The target is a DUF5615 family PIN-like protein from Rhodothermales. The binding site is a β-strand edge with neighbouring loops and a helix, rich in arginines and acidic residues.

Target sequence: MRLLVDQNVPRAVVTALREDGHDVTWAQTSHPGDPDDVLLEAAQTDDRVVITFDTDFGTLAFEEGHPASSGIILFRLTLTSPSRVAEIVRDALRSRDDWEGQFSVVDDHQIRMRPLPGT

Starting minibinder: QSNVMSFKYIDEDGEEVDFQLLKPESLTKEEIEDYIKFVKSRKGIEPEDRKRSLKFLRDLYNR

Backbone model:
């Protein structure tokens, strides 16, 4: 998949996703210090699904009307190691391929998806 | 795939949600009981999906 990974996501996740053959842009390296609305706009322009831990991306898409039709995946995980987070993110992306156009919330036990505005 | 518990339901905002359970074998009995309550209480689940999901959870509880 084509992905934009938020700056606060551990390097271990980026490494694991690249090992699985995903095309990953990491905001920590490509967009240092850029706010979430700039990252979401960059993701739209590059046709990338956003991977984040930050609920603000949902607010931008649903409440503030920012274009987000590429997709957003919000991980809400209990406190755990970077390697365990990488395993969870990797397994989630392997479990299905319909992330585009969706606002998806992944926690420790489940995935919930709903369409983004304009999809 | 065939062992994936998933369904669509209608949330409190009236929006259709696509739900999927992850790693069912890792759930505790208490967590399985909570999911049984969840499946029973959600609105808009197709009857066959609700029946299948409840059977899956009960079988998992008694494994």
């Amino acid at each position: 998949m084509r992905l934009l990974v938020d700056q606060n996501v551990p390097r271990a996740v980026v490494t694991a996703l690249r090992e699985d053959g995903h095309d990953v842009t990491w905001a920590q390296t490509s967009h240092p210090g850029d706010p979430d609305d700039v990252l979401l706009e960059a993701a739209q322009t590059d046709d990338r699904v956003v991977i984040t831990f930050d609920t603000d991306f949902g607010t931008l898409a649903f409440e503030e009307g920012h274009p987000a039709s590429s997709g957003i995946i919000l991980f809400r995980l209990t406190l755990t190691s970077p390697s365990r987070v990488a395993e969870i993110v990797r397994d989630a992306l392997r479990s299905r391929d319909d992330w585009e156009g969706q606002f998806s919330v992944v926690d420790d036990h489940q995935i919930r998806m709903r369409p983004l505005p304009g999809t | 795939q065939s062992n994936v518990m998933s369904f669509k339901y209608i949330d409190e905002d009236g929006e259709e949600v696509d739900f999927q359970l992850l790693k069912p074998e890792s759930l505790t009995k208490e967590e399985i009981e909570d999911y049984i309550k969840f499946v029973k209480s959600r609105k808009g689940i197709e009857p066959e999906d609700r029946k299948r999901s409840l059977k899956f959870l009960r079988d998992l509880y008694n494994r």

All structures and outcomes here are computed predictions, with no assay behind them. The binder has 63 residues, and every residue numbered higher belongs to the target.

Initially, the binder pairs with the target through backbone hydrogen bonds: Asp18 to Met113, Gln20 to Ile111 and Leu22 to His109. Asp11, Asp18 and Lys23 form salt bridges with Arg114, Arg96 and Asp91, respectively. Each variant is made from the best design so far, the parent, and its substitutions carry forward only if it does better.

### Variant 1: Q20M, Y35F

Q20M with Y35F underperforms in silico. Met20 keeps the backbone bond and packing with Ile111 but loses glutamine's hydrogen bond to Arg96. In the binder's first helix, Phe35 still rests on His109 but, lacking a hydroxyl, no longer bonds to Gln110. Either loss could contribute.

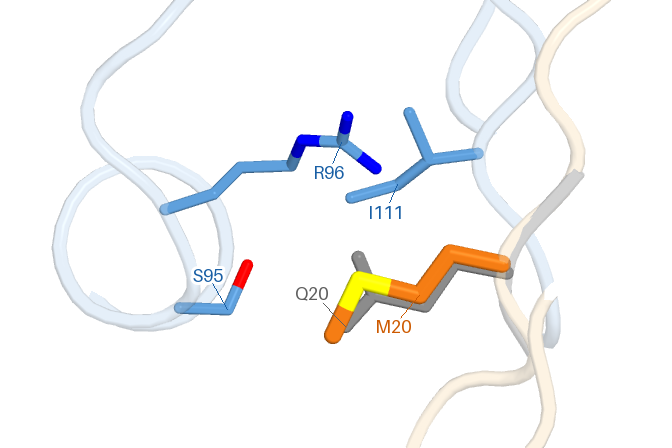
Q20M beside target Ser95, Arg96 and Ile111, with the old side chain gray, the new one orange and target residues blue. Throughout, dashed lines are the polar contacts of just the one model drawn; the text follows the consensus of the predictions, so the two can differ.

### Variant 2: D18N, F19Y

D18N and F19Y are predicted to destabilize the complex severely. In the parent's pairing strand, Asp18 bridges to Arg96 and Phe19 lies against Gln110. Neutralizing the aspartate is a plausible cause, but the variant cannot be placed reliably, so its contacts are unknown.

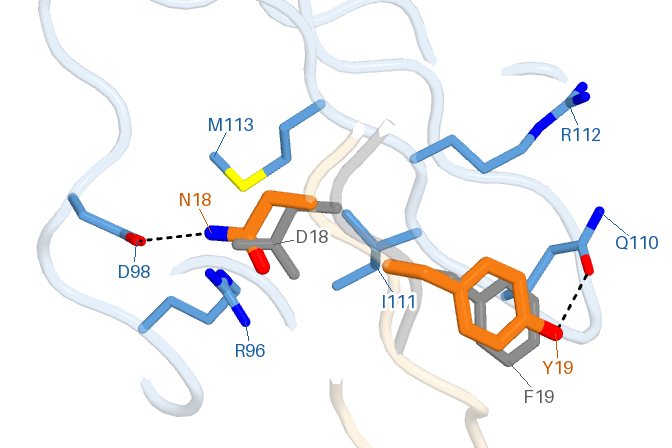
D18N and F19Y with target Arg96, Asp98, Gln110 and Met113.

### Variant 3: D13E, Q20T

Combining D13E and Q20T is expected to hurt. Glu13 reaches from a loop to form a salt bridge with Arg114, while Glu15 loses its packing there. Thr20 still bonds to Arg96 and the Ile111 backbone but stops packing against Ile111, perhaps because it is too short.

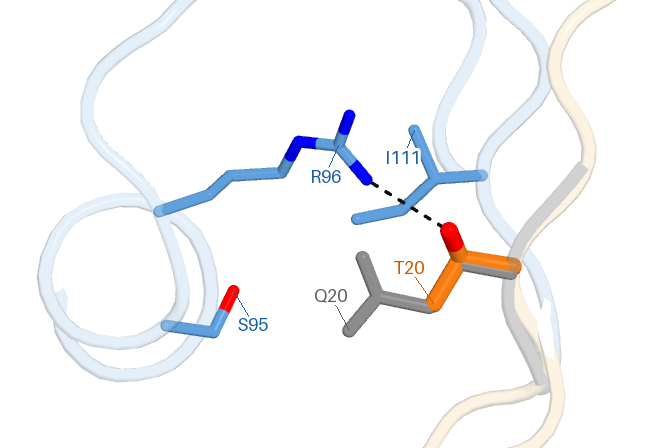
Q20T near target Ser95, Arg96 and Ile111.

### Variant 4: S6R, S26E

S6R plus S26E strongly outperforms the parent in silico, and both carry forward. Neither serine has a lasting target contact. Arg6, on the first strand, now forms a salt bridge with Asp98 and lies against Arg96, while loop residue Glu26 pairs with Arg84. Each also approaches a like charge (Arg96 and Glu87, respectively), but the longer side chains apparently gain more than they pay. Gln20 adds a hydrogen bond to Ser95, and Lys23 a bridge to Glu87.

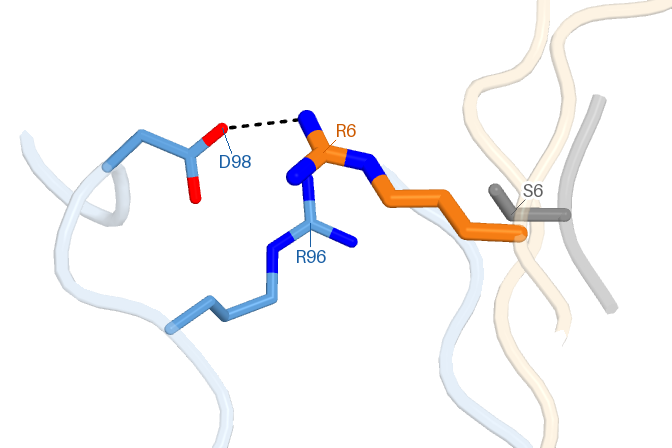
S6R with target Arg96 and Asp98.

### Variant 5: L21N, K23E

L21N with K23E is expected to hurt badly, and no dependable binding mode emerges. Leu21 only grazes the target in the parent, whereas Lys23 bridges to Glu87 and Asp91. Placing a negative charge by those acids may repel them, though L21N could also contribute.

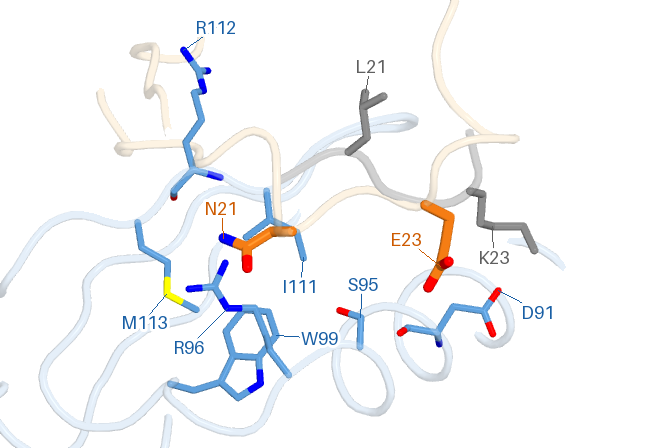
K23E and L21N laid onto the parent's pose, near target Asp91, Ser95, Arg96 and Ile111.

### Variant 6: Y9N, D11Q

With Y9N and D11Q, the design underperforms heavily in silico and its position on the target is uncertain. In the parent, Tyr9 and Asp11 merely brush Arg112 and Arg114, so contacts explain little. The binder's own first strand may be disturbed.

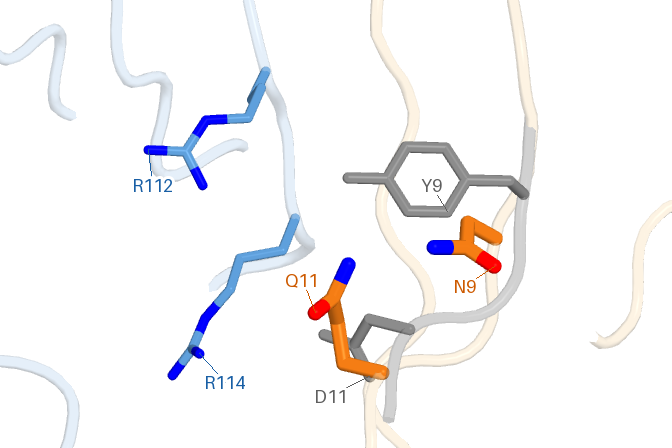
D11Q and Y9N beside target Arg112 and Arg114.

### Variant 7: E16Q, L22R

E16Q and L22R are predicted to destabilize the complex greatly. Position 16 stays peripheral. Arg22 keeps the His109 backbone bond, packs more widely and bonds to the backbones of Asp107 and Asp108. However, the Gln20–Ser95 bond, Lys23–Glu87 bridge and Arg6–Arg96 packing disappear. Fitting a charge beside Val106 and Ile111 may cost more than the new contacts return.

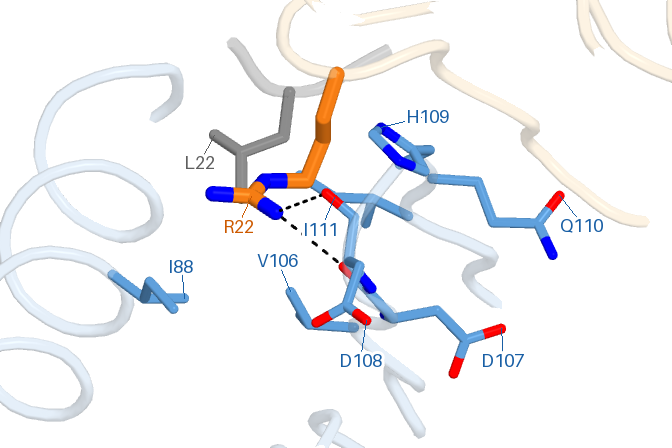
L22R among target Ile88 and Val106 through Ile111.

### Variant 8: Q20M, E31Q

Q20M with E31Q is expected to help, and this becomes the parent. Met20 gives up hydrogen bonds to Ser95 and Arg96, and helix residue Gln31 loses the one to His109. Leu22 meanwhile shifts its packing from Ala92 to Gln110 and Ile111, which might compensate, but the contacts offer no clear explanation. Variant 1 also contains Q20M, so methionine cannot simply be called better.

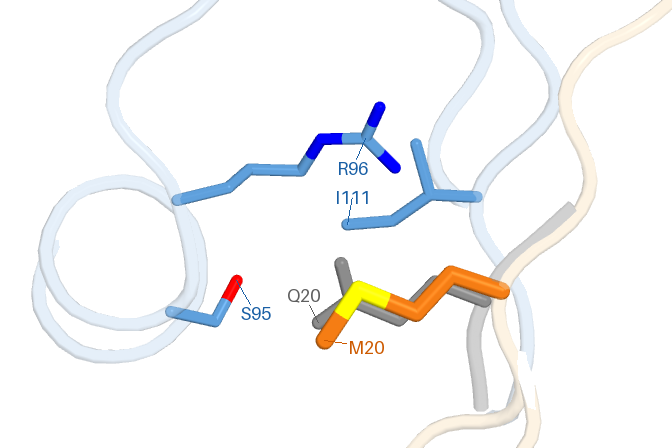
Q20M alongside target Ser95, Arg96 and Ile111.

### Variant 9: R6S, K23N, E30K, F38L

Together, R6S, K23N, E30K and F38L underperform by a wide margin in silico. Ser6 forfeits the Asp98 salt bridge, a likely cost. Asn23 removes a positive charge near Arg84 but only skims Asp108 and His109. Helix positions 30 and 38 have little or no target contact before or after.

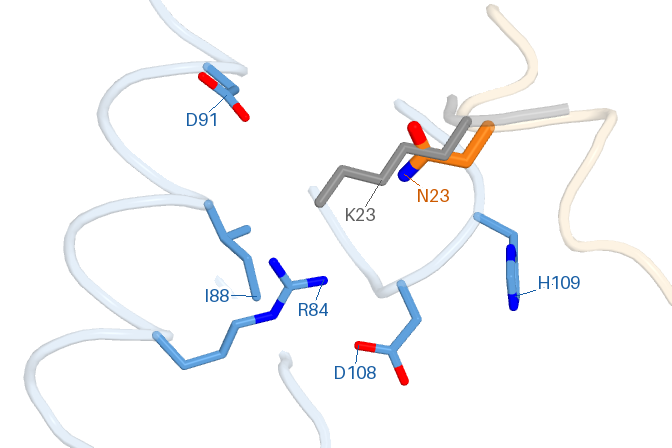
K23N with target Arg84, Asp91, Asp108 and His109.

### Variant 10: L22Y, E26Y

L22Y and E26Y are expected to hurt considerably. Tyr22 retains leucine's packing partners, adds Ala92, Ser95 and Val106, and bonds to the Asp107 backbone. Tyr26 hardly engages the target. The ring at 22 may be too bulky, or the negative charge near Arg84 may be missed; extra contacts do not guarantee improvement.

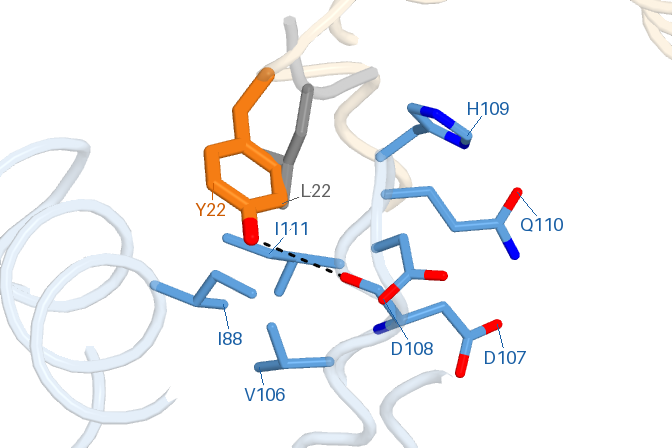
L22Y amid target Ile88 and Val106 through Ile111.

### Variant 11: L27I, F38A

L27I plus F38A is predicted to destabilize the complex sharply, leaving no trustworthy arrangement. The parent's Leu27 sits against His109, and isoleucine's different branching may fit poorly. Phe38 scarcely reaches Arg112, so any cost of removing its ring probably lies in the binder's own packing.

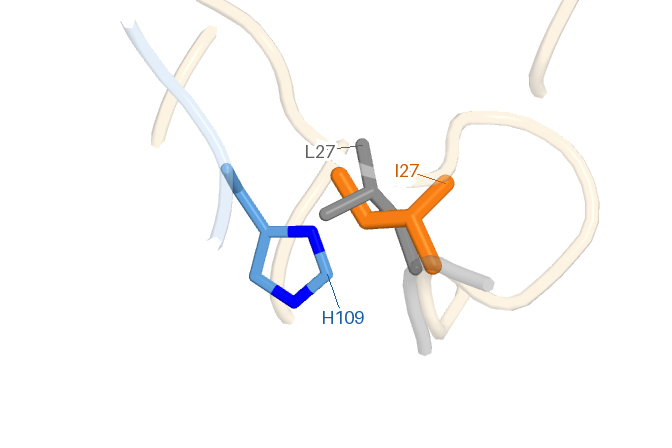
L27I superimposed on the parent's pose, beside target His109.

### Variant 12: E16D, K23E

The E16D, K23E variant underperforms in silico. Position 16 remains marginal, while Glu23 turns a like-charge approach to Arg84 into a salt bridge. That looks favorable, so the contacts do not account for the result, although nearby Asp91 may disfavor another acid.

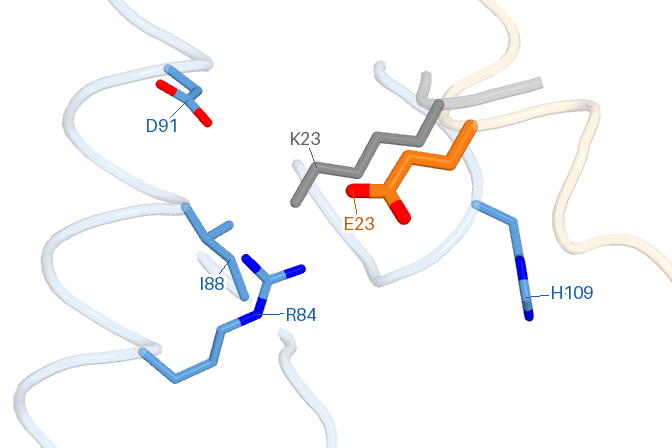
K23E near target Arg84, Ile88, Asp91 and His109.

### Variant 13: E26Y, L27R

Pairing E26Y with L27R is expected to hurt greatly. Arg27 preserves the packing against His109 and adds a hydrogen bond, while Tyr26 makes no sustained contact. Both substitutions make this loop more positive, which may suit the neighbourhood of Arg84 poorly.

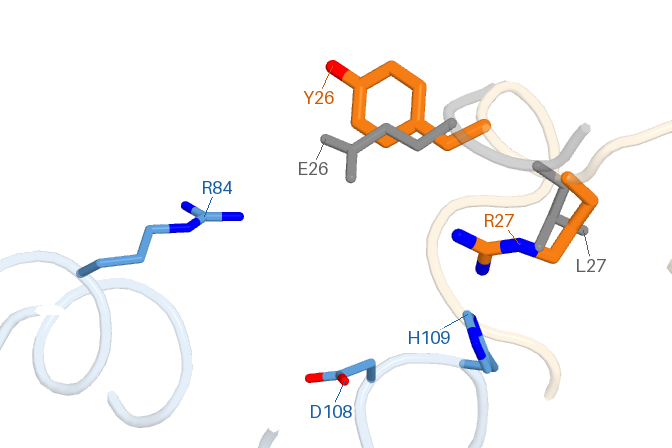
L27R and E26Y with target Arg84, Asp108 and His109.

### Variant 14: E15D, E26K

E15D and E26K are predicted to destabilize the complex. Asp15 turns a glancing contact with Arg114 into a salt bridge, and Gln31 gains a bond to His109. Lys26, however, puts a positive charge near Arg84, and that repulsion plausibly outweighs the gains.

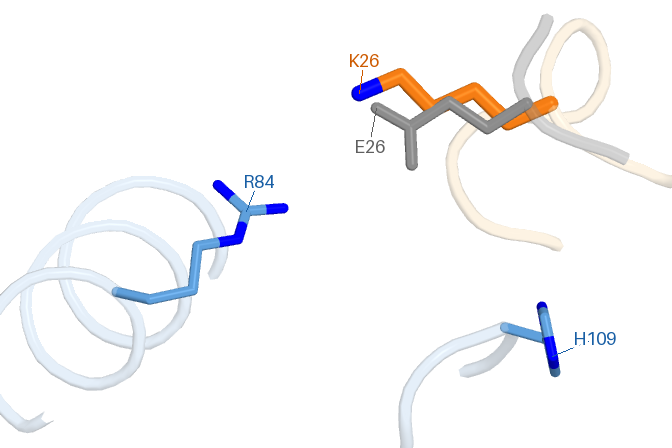
E26K beside target Arg84 and His109.

### Variant 15: F19L, E26V

In silico, F19L with E26V underperforms substantially. Leu19 packs against Gln110 as phenylalanine does and also reaches Arg112, while Val26 loses glutamate's light contact with Arg84 and His109. These modest changes leave the cause unclear, but replacing Glu26 again accompanies a setback.

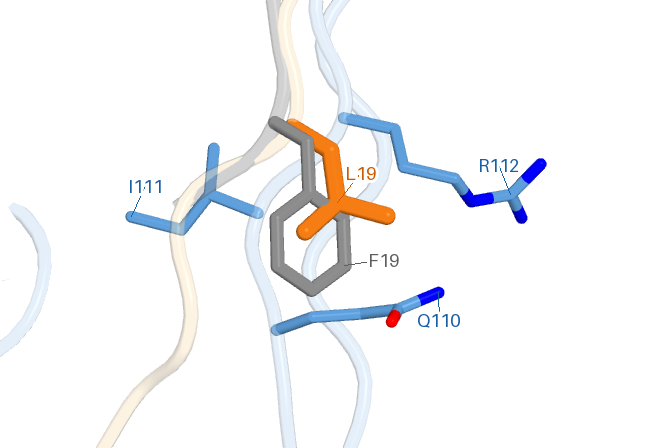
F19L with target Gln110, Ile111 and Arg112.

### Variant 16: Y9E, E15Y, M20E, L22Y

Y9E, E15Y, M20E and L22Y together are expected to hurt severely. Glu9 and Glu20 gain salt bridges to Arg112 and Arg96, Tyr15 lies against Arg114, and Tyr22 bonds to the Ala92 backbone. Yet Arg6 loses Asp98, and binder Arg42 comes close to Arg112. Those side effects, or the bulk at 22, may cancel the benefits.

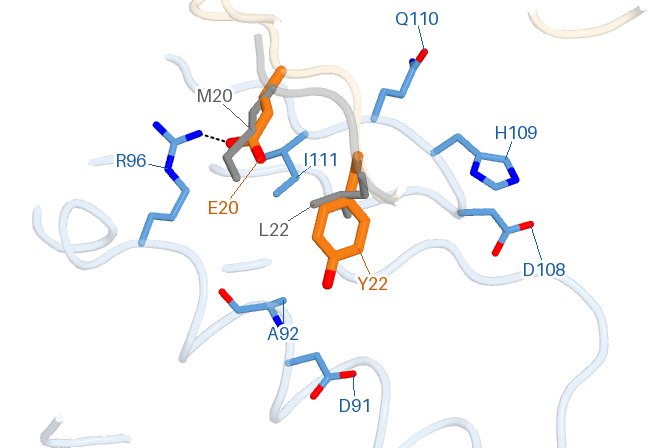
L22Y and M20E near target Ala92, Arg96, His109 and Ile111.

### Variant 17: R6I, Q31R

R6I with Q31R is predicted to destabilize the complex markedly. Neither new side chain holds a target contact. Gln31 only brushes His109 in the parent, so losing the Arg6–Asp98 bridge is the likelier cause, consistent with variants 9 and 16.

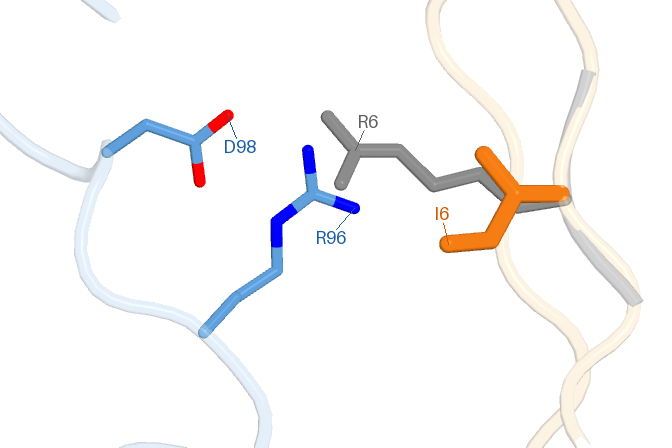
R6I beside target Arg96 and Asp98.

### Variant 18: V4T, M5V, M20Q, K23R

V4T, M5V, M20Q and K23R are predicted to stabilize the complex, and all are kept. Loop positions 4 and 5 stay off the interface. Gln20 restores hydrogen bonds to Ser95 and Arg96 while still packing against Ile111. Arg23 remains near Arg84 but now rests against Asp91 and forms a salt bridge with it. These polar contacts probably help, though no substitution is tested alone.

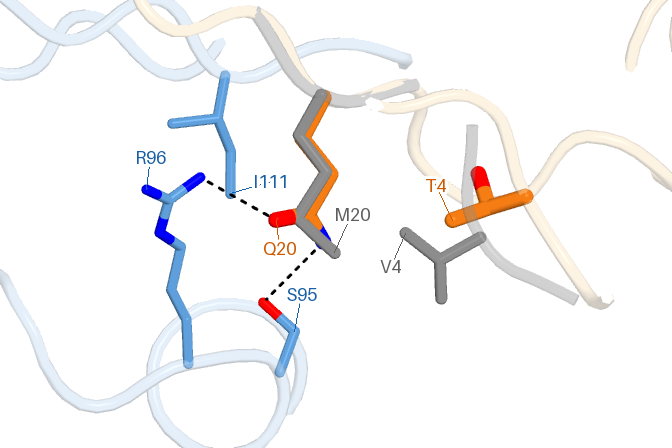
M20Q and V4T with target Ser95, Arg96 and Ile111.

### The resulting design

Variant 18 is the best overall and far outperforms the start in silico, with a confidently modelled interface. It carries V4T, M5V, S6R, K23R, S26E and E31Q.

Final sequence: QSNTVRFKYIDEDGEEVDFQLLRPEELTKEQIEDYIKFVKSRKGIEPEDRKRSLKFLRDLYNR

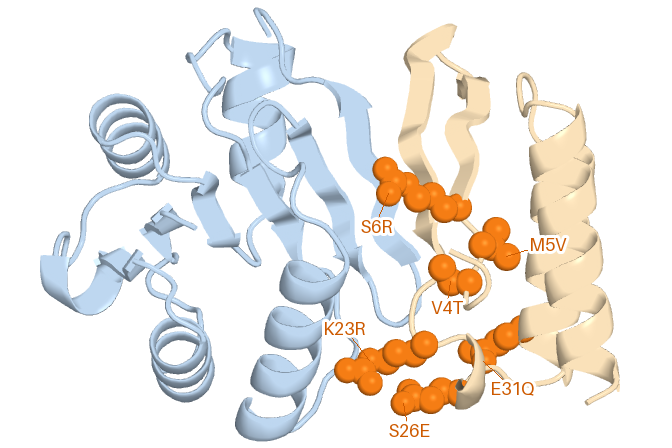
The final complex, with the target pale blue, the binder pale orange and side chains that differ from the start as orange spheres.

Because every variant combines substitutions, preferences at single positions are inferences. The predictions favor backbone pairing from binder positions 18, 20 and 22 to target Met113, Ile111 and His109. Nonpolar side chains support it: Val17 on Arg112, Phe19 on Gln110, Leu22 along His109 to Ile111, and Leu27 on His109. Tyr35 adds a hydrogen bond to Gln110. Position 20 suits a side chain long enough to pack against Ile111, and glutamine also bonds to Ser95 and Arg96.

Around that core, the predictions favor complementary charges: Arg6 for Asp98, Asp18 for Arg96, arginine or lysine at 23 for Asp91, and Glu26 for Arg84. They disfavor variants that remove or reverse those charges, put arginine or tyrosine at 22, or replace the aromatics Tyr9 and Phe38, even though those two hardly meet the target.